Tuning a nanobody against a Novosphingobium cupin

The site on this cupin domain-containing protein, from an unclassified Novosphingobium, posed a mixed chemical problem. Its strands presented aromatic and aliphatic side chains alongside an arginine, while the surrounding loops exposed histidines, acids and backbone amides. A binder had to cover the nonpolar surface without stranding those polar groups.

Target: MFEALGGDVLKVPVTGSAVLRGGGDWRPSDTPGFWVKPLVEDADAGVRTWLMKSDPGANSALHSHGEIEQIYVLEGQFSDAEASYGPGDFIVRAPGAPHLTTCEAGSLSLVIYSPDARSRA

Starting nanobody: QVQLQESGGGLVQAGGSLRLSCTASGRTFSIARMGWFRQAPGKEREFVATVMVLFGLPDYADSVKGRFTISRDNAKNTVYLQMNSLKPEDTAVYYCAASERLFASRKEDYYYWGQGTQVTVSS

Backbone model:
Amino acid sequence: MFEALGGDVLKVPVTGSAVLRGGGDWRPSDTPGFWVKPLVEDADAGVRTWLMKSDPGANSALHSHGEIEQIYVLEGQFSDAEASYGPGDFIVRAPGAPHLTTCEAGSLSLVIYSPDARSRA
Amino acid sequence: QVQLQESGGGLVQAGGSLRLSCTASGRTFSIARMGWFRQAPGKEREFVATVMVLFGLPDYADSVKGRFTISRDNAKNTVYLQMNSLKPEDTAVYYCAASERLFASRKEDYYYWGQGTQVTVSS
């Protein structure tokens, strides 16, 4: 049985399942044209899953971060320096890999951030 | 390598306002989260406010919510802390901090620190 939780973002439930039913608002980012909707954020469980969408013509600055990033493209298209990605494509970015994003047509993706235990020096 | 430089500290009367700035230089593309911690004499350095660089999603300590606002100018690699309705308990050295992690909640997650700027709120 699903446990329906109100609110914008889920934690990993102690038992059973949880569902976010059409909930959660898109939050604008400081990068114009990029929007995020957190689905699961649970630091203790190490689970961070977002939806990310971009408006047509959105561009990001070059950036990197220490988390492993996994991206499943749901709609539209975005590009980086390596390739263009469309629906059904799945991308894994190494921790610390510099990247930037261009989105001529706009896009919607599922994004999962995971800690990288291997990054400890 | 990343260097952080704070400015904007000073002396202000209770109820007043100050705006702190912190500019990052060096390998700034590696900064994923940036913000402010503070340390009063005899106390541990504590979280004040941070924001994700790319996304601008701020996070605030409960003690400053509604009074402090963090913002960012990505073109200048600069984060600002607008501190309103200041109280004597806000007196501290304020440190700019940066992390290469998007999800950095503890001071141990921040590798880069500024030299600090004194904020003194008189009653």
């Amino acid at each position: 049985m699903f446990e329906a939780l109100g609110g914008d973002v889920l934690k990993v439930p102690v038992t059973g399942s949880a569902v976010l039913r059409g909930g959660g608002d898109w939050r604008p980012s400081d990068t114009p044209g990029f929007w995020v909707k957190p689905l699961v954020e649970d630091a203790d469980a190490g689970v961070r899953t977002w939806l990310m969408k971009s408006d047509p013509g959105a561009n990001s600055a070059l950036h990197s971060h220490g988390e492993i990033e996994q991206i499943y493209v749901l709609e539209g298209q975005f590009s980086d320096a390596e390739a263009s990605y469309g629906p059904g494509d799945f991308i894994v970015r190494a921790p610390g890999a510099p990247h930037l994003t261009t989105c001529e047509a706009g896009s919607l993706s599922l994004v999962i951030y995971s800690p990288d235990a291997r990054s400890r020096a | 390598q990343v260097q952080l430089q704070e400015s904007g500290g000073g002396l202000v009367q209770a109820g007043g306002s100050l705006r702190l700035s912190c500019t990052a230089s060096g390998r700034t593309f590696s900064i994923a989260r940036m913000g402010w911690f503070r340390q009063a004499p005899g106390k541990e350095r504590e979280f004040v406010a941070t924001v994700m660089v790319l996304f601008g999603l701020p996070d605030y300590a409960d003690s400053v919510k509604g009074r402090f606002t963090i913002s960012r100018d990505n073109a200048k690699n600069t984060v600002y802390l607008q501190m309103n309705s200041l109280k004597p308990e806000d007196t501290a050295v304020y440190y700019c901090a940066a992390s290469e992690r998007l999800f950095a909640s503890r001071k141990e997650d921040y590798y880069y620190w500024g030299q600090g700027t004194q904020v003194t709120v008189s009653s």

All structures and binding outcomes described here were computed, and none was measured. Each mutant was built from, and compared with, the best design so far, called the reference. Target residues are identified as such, and all others belong to the nanobody.

In the starting model, F29 of CDR1 lay against target L62, H63, S64 and P98. In CDR2, L54 touched target T31 and H63, while M52, F55 and L57 gathered around target W50. In CDR3, L102 and F103 met target E67 and Y113.

1. The swaps F29→H, V53→H and L54→N were predicted to destabilize the complex greatly. F29 and L54 had both rested against target H63, whereas V53 had only grazed target D30. The mutant could not be placed reliably, so its contacts were unknown. Exchanging nonpolar side chains for polar ones may have raised the cost of shedding water.

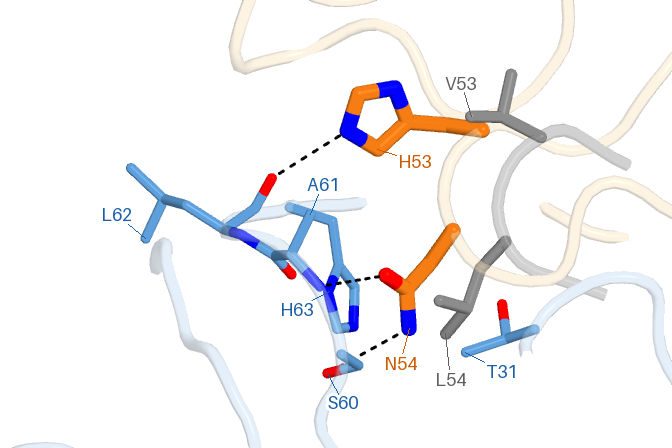
L54→N and V53→H near target T31, L62 and H63, with old side chains gray, new ones orange and target residues blue. Each close-up shows one of several predicted models, with close polar atoms joined by dashes; only those that persist from model to model count as bonds in the text.

2. With F55→Y and L102→D, predicted affinity was much lower. F55 had contacted target V36, W50 and M52, and L102 had lain against target H65, E67 and Y113. No dependable structure emerged, but a hydroxyl in a nonpolar patch and a carboxylate beside target E67 were both plausible liabilities.

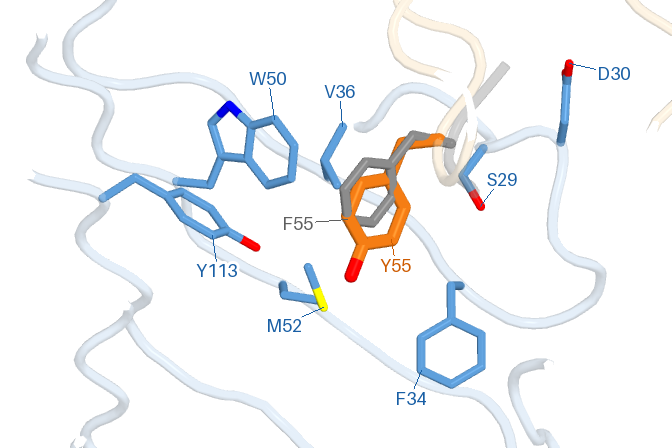
F55→Y beside target F34, V36, W50 and M52.

3. Combining F29→R, V53→F and F55→Y lowered predicted affinity and left the binding geometry uncertain. Arginine may have been a poor substitute for the ring against target L62 and P98. The loss was smaller than in mutant 2, which shared Y55, but neither mutant isolated the tyrosine's effect.

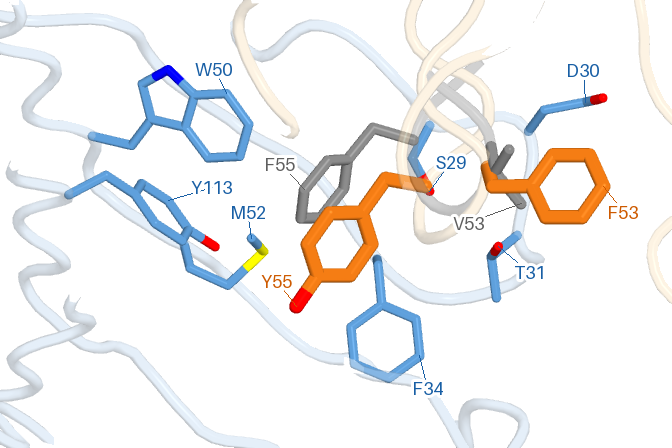
F55→Y and V53→F near target D30, T31, F34 and W50.

4. The mutant carrying F29→I, S30→T and G56→Q had lower predicted affinity. S30 and G56 had only brushed target S64 and D30, respectively, and the new contacts could not be assigned. Losing the F29 ring or the backbone freedom of glycine might have mattered, but the cause remained open.

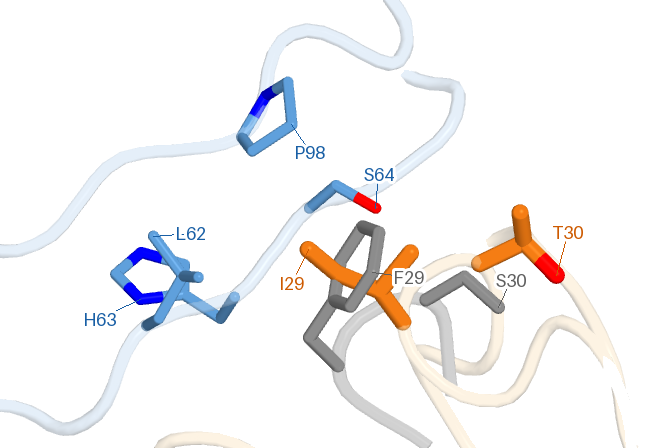
F29→I and S30→T beside target L62, H63, S64 and P98.

5. Together, L57→K and F103→L were predicted to destabilize the complex severely. L57 had covered target R27, V36 and W50, and F103 had reached target R48, W50 and Y113. Although the mutant's placement was unreliable, lysine could have been repelled by target R27, and leucine could have covered the aromatic surface less well.

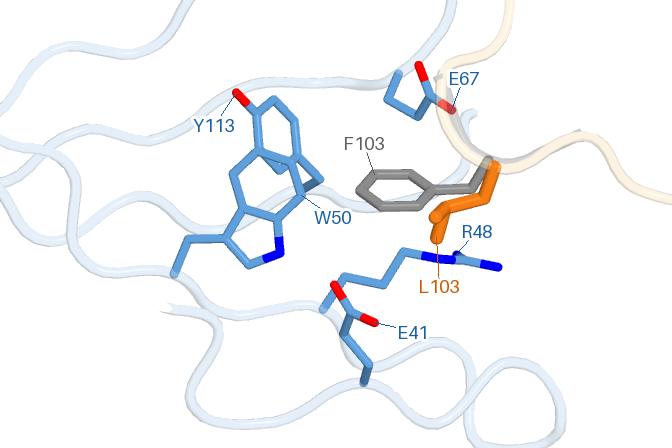
F103→L laid onto the earlier design's pose, near target R48, W50, E67 and Y113.

6. The swaps F29→I, L54→W and R101→Y were predicted to stabilize the complex, and this mutant became the reference. I29 stayed against target L62 and H63 but gave up target P98. W54 kept a backbone hydrogen bond to target T31, reached target S60 and formed a hydrogen bond with target H63. Y101 settled against target G66 and E67, which arginine had scarcely reached.

   The new aromatic residues probably helped by combining broad surfaces with polar groups, though no swap could be credited alone. I29 had also appeared in mutant 4, a reminder that a rejected combination need not rule out each of its parts.

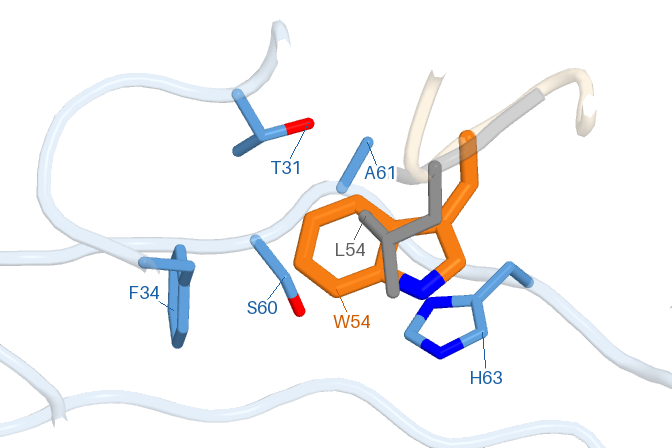
L54→W among target T31, F34, S60 and H63.

7. Introducing I29→T and F103→L lowered predicted affinity sharply, with no trustworthy arrangement of the partners. Threonine offered less nonpolar surface to target L62 and H63, and leucine removed the ring beside target W50 and Y113. F103→L had now accompanied two large losses, although never alone.

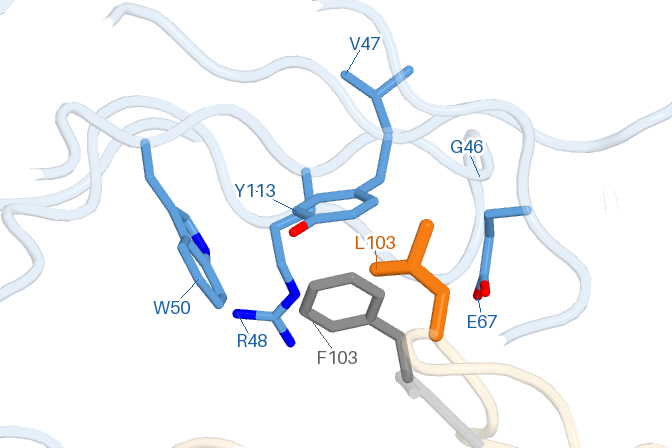
F103→L near target R48, W50, E67 and Y113.

8. With F55→I and F103→N, predicted affinity was much higher, and both swaps entered the reference. I55 remained against target S29, F34 and W50 but left target V36 and M52. Its backbone kept the hydrogen bond to target D30 and added bonds to target S29 and T31. N103 gave up the ring's packing, retained the backbone bond to target E67, and formed hydrogen bonds with target R48 and the backbone of target G46.

   Elsewhere, W54 reached target M52, the nanobody's M52 met target R48, and R33 came close to that same arginine despite their like charges. The smaller side chains may have let the loops seat more closely, trading some packing for hydrogen bonds. Asparagine could also make polar contacts unavailable to the leucine tried earlier.

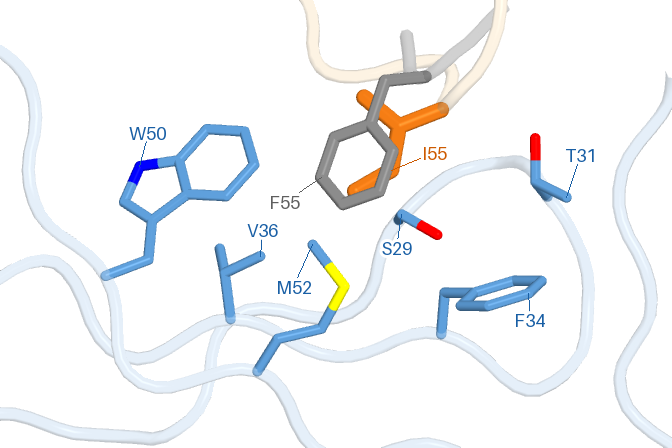
F55→I among target S29, T31, F34 and W50.

9. The combination R33→L, P58→E and Y101→E was predicted to destabilize the complex strongly. It removed the positive charge near target R48, but also altered P58, whose backbone had bonded to target R27, and put an acid where Y101 had touched target E67. With no reliable structure, repulsion from that glutamate was only a plausible explanation.

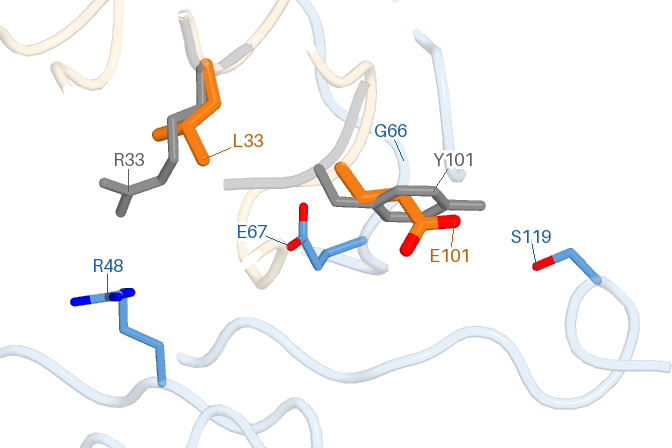
Y101→E and R33→L laid onto the earlier design's pose, near target R48, G66 and E67.

10. Restoring two starting residues, through W54→L and N103→F, gave much lower predicted affinity. L54 touched target A61 and H63 but no longer reached target F34, M52 or S60. F103 regained target W50 and Y113 at the expense of the hydrogen bonds to target G46 and R48, and I55 lost its bond to target S29. This suggested that I55 needed W54, N103 or both to sustain the interface.

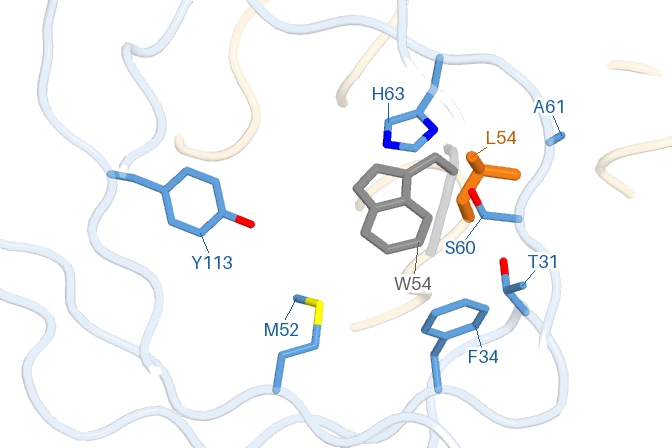
W54→L among target F34, M52, S60, A61 and H63.

11. Predicted affinity fell steeply with W54→L, Y101→S and N103→L. The mutant had no convincing placement. The smaller residues at 54 and 101 presumably covered less of target F34, M52 and G66, while L103 could not supply asparagine's side-chain hydrogen bonds.

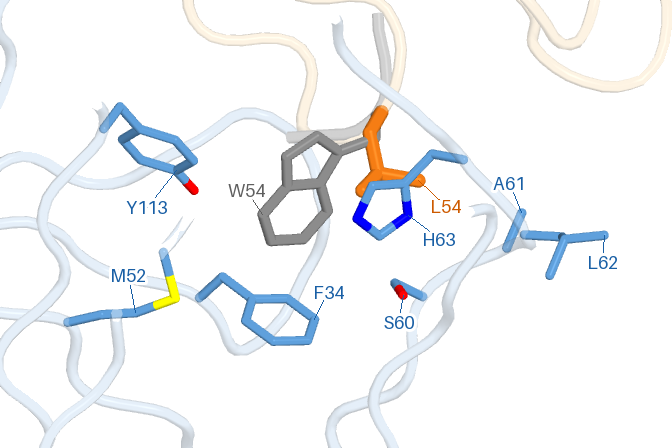
W54→L laid onto the earlier design's pose, near target F34, M52, S60 and H63.

12. The pair W54→S and N103→A was predicted to destabilize the complex greatly. New contacts could not be established, but the swaps removed both the indole spanning target F34 and H63 and the amide facing target G46 and R48. Small size alone therefore seemed insufficient at this pair of positions.

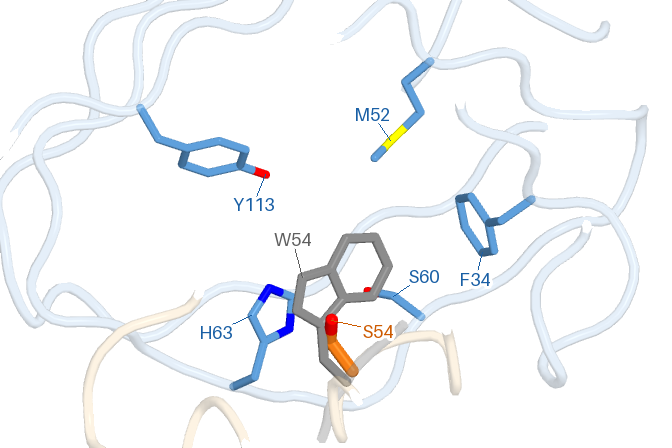
W54→S beside target F34, M52, S60 and H63.

13. For P58→E, D59→N and L102→H, predicted affinity was far lower. E58 lost proline's backbone bond to target R27, and position 59 made no lasting contact in either form. H102 kept leucine's neighbours and added a hydrogen bond to target E67. Meanwhile, A32 left target H65, and I55 gained target V36 but lost its bond to target S29. Removing proline may have loosened CDR2, or burying histidine may have cost more than its new bond repaid.

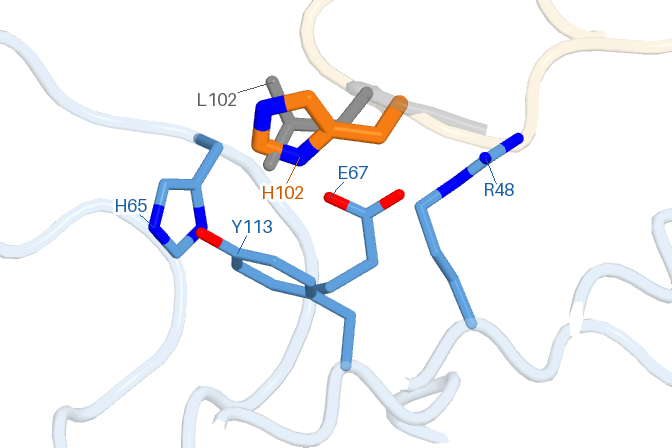
L102→H beside target H65, E67 and Y113.

14. The swaps S30→I, A32→L and Y101→D brought a large drop in predicted affinity and left the geometry unresolved. S30 had been peripheral, but A32 had sat against target H65, where leucine may have been too bulky. As in mutant 9, an acid replaced Y101 beside target E67, again suggesting repulsion.

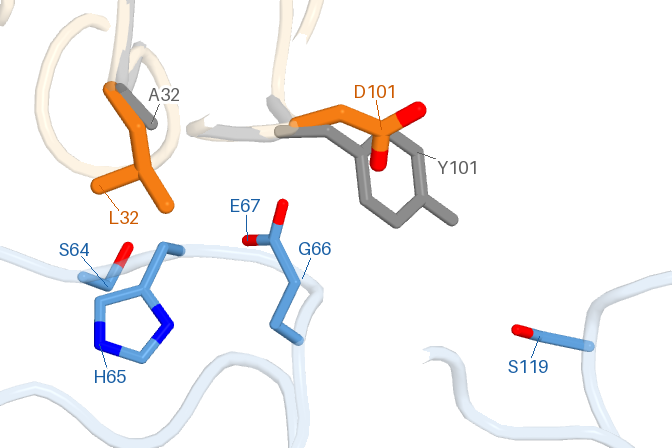
Y101→D and A32→L laid onto the earlier design's pose, near target H65, G66 and E67.

15. Combining W54→L, I55→F and D109→E was predicted to destabilize the complex severely. L54 retained target T31 and H63 but lost tryptophan's wider reach. F55 recovered target M52 while losing the backbone bonds to target S29 and T31. Nearby, G56 lost its bond to target D30, and L57 left target R27 and S29. E109 formed a salt bridge with target R120, where aspartate had made no stable contact, but this apparently could not offset the disruption of CDR2.

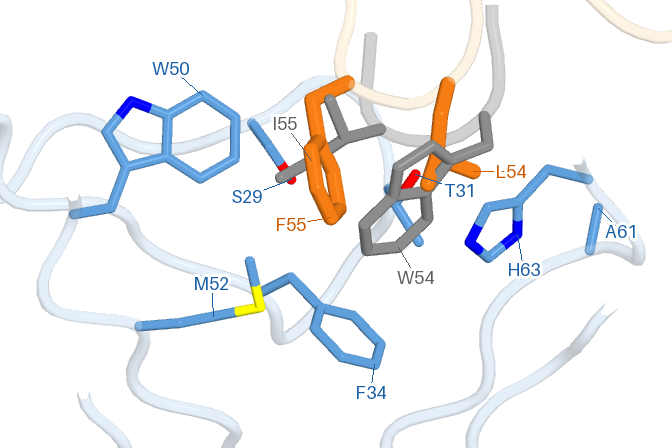
I55→F and W54→L among target S29, T31, F34, W50 and H63.

The best design was mutant 8, which carried F29→I, L54→W, F55→I, R101→Y and F103→N. Its predicted affinity was much higher than that of the starting nanobody, although its interface was modelled with only moderate confidence.

Final nanobody: QVQLQESGGGLVQAGGSLRLSCTASGRTISIARMGWFRQAPGKEREFVATVMVWIGLPDYADSVKGRFTISRDNAKNTVYLQMNSLKPEDTAVYYCAASEYLNASRKEDYYYWGQGTQVTVSS

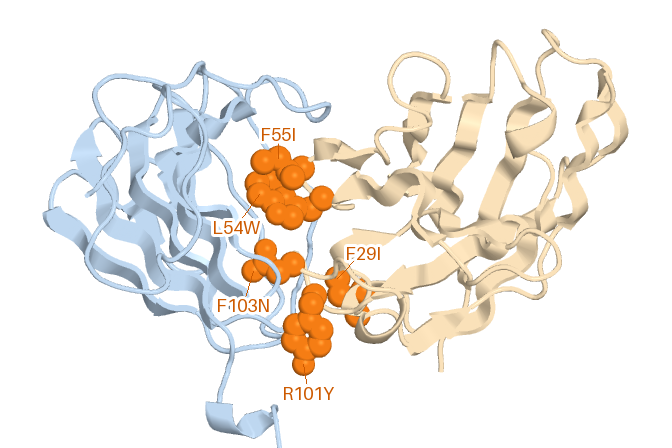
The final complex, with the target pale blue, the nanobody pale orange and side chains that differ from the start as orange spheres.

Because swaps always came in groups, preferences at single positions remained inferences. In CDR2, the predictions favored a large aromatic at 54, spanning target F34, M52, S60 and H63, next to a compact, branched hydrophobe at 55. This pairing accompanied a run of backbone hydrogen bonds to target R27, S29, D30 and T31, with M52, I55 and L57 covering target W50. In CDR3, they favored an aromatic at 101 against target G66 and E67, leucine at 102 against target H65 and Y113, and a small amide at 103 facing target G46 and R48. In CDR1, they favored a nonpolar residue at 29 and a small one at 32.

The predictions disfavored combinations that placed acids at 101 or 102 near target E67, put lysine at 57 near target R27, shrank W54, or replaced G56 or P58. An added hydrogen bond or outlying salt bridge did not rescue predicted affinity when the backbone contacts of CDR2 were disturbed.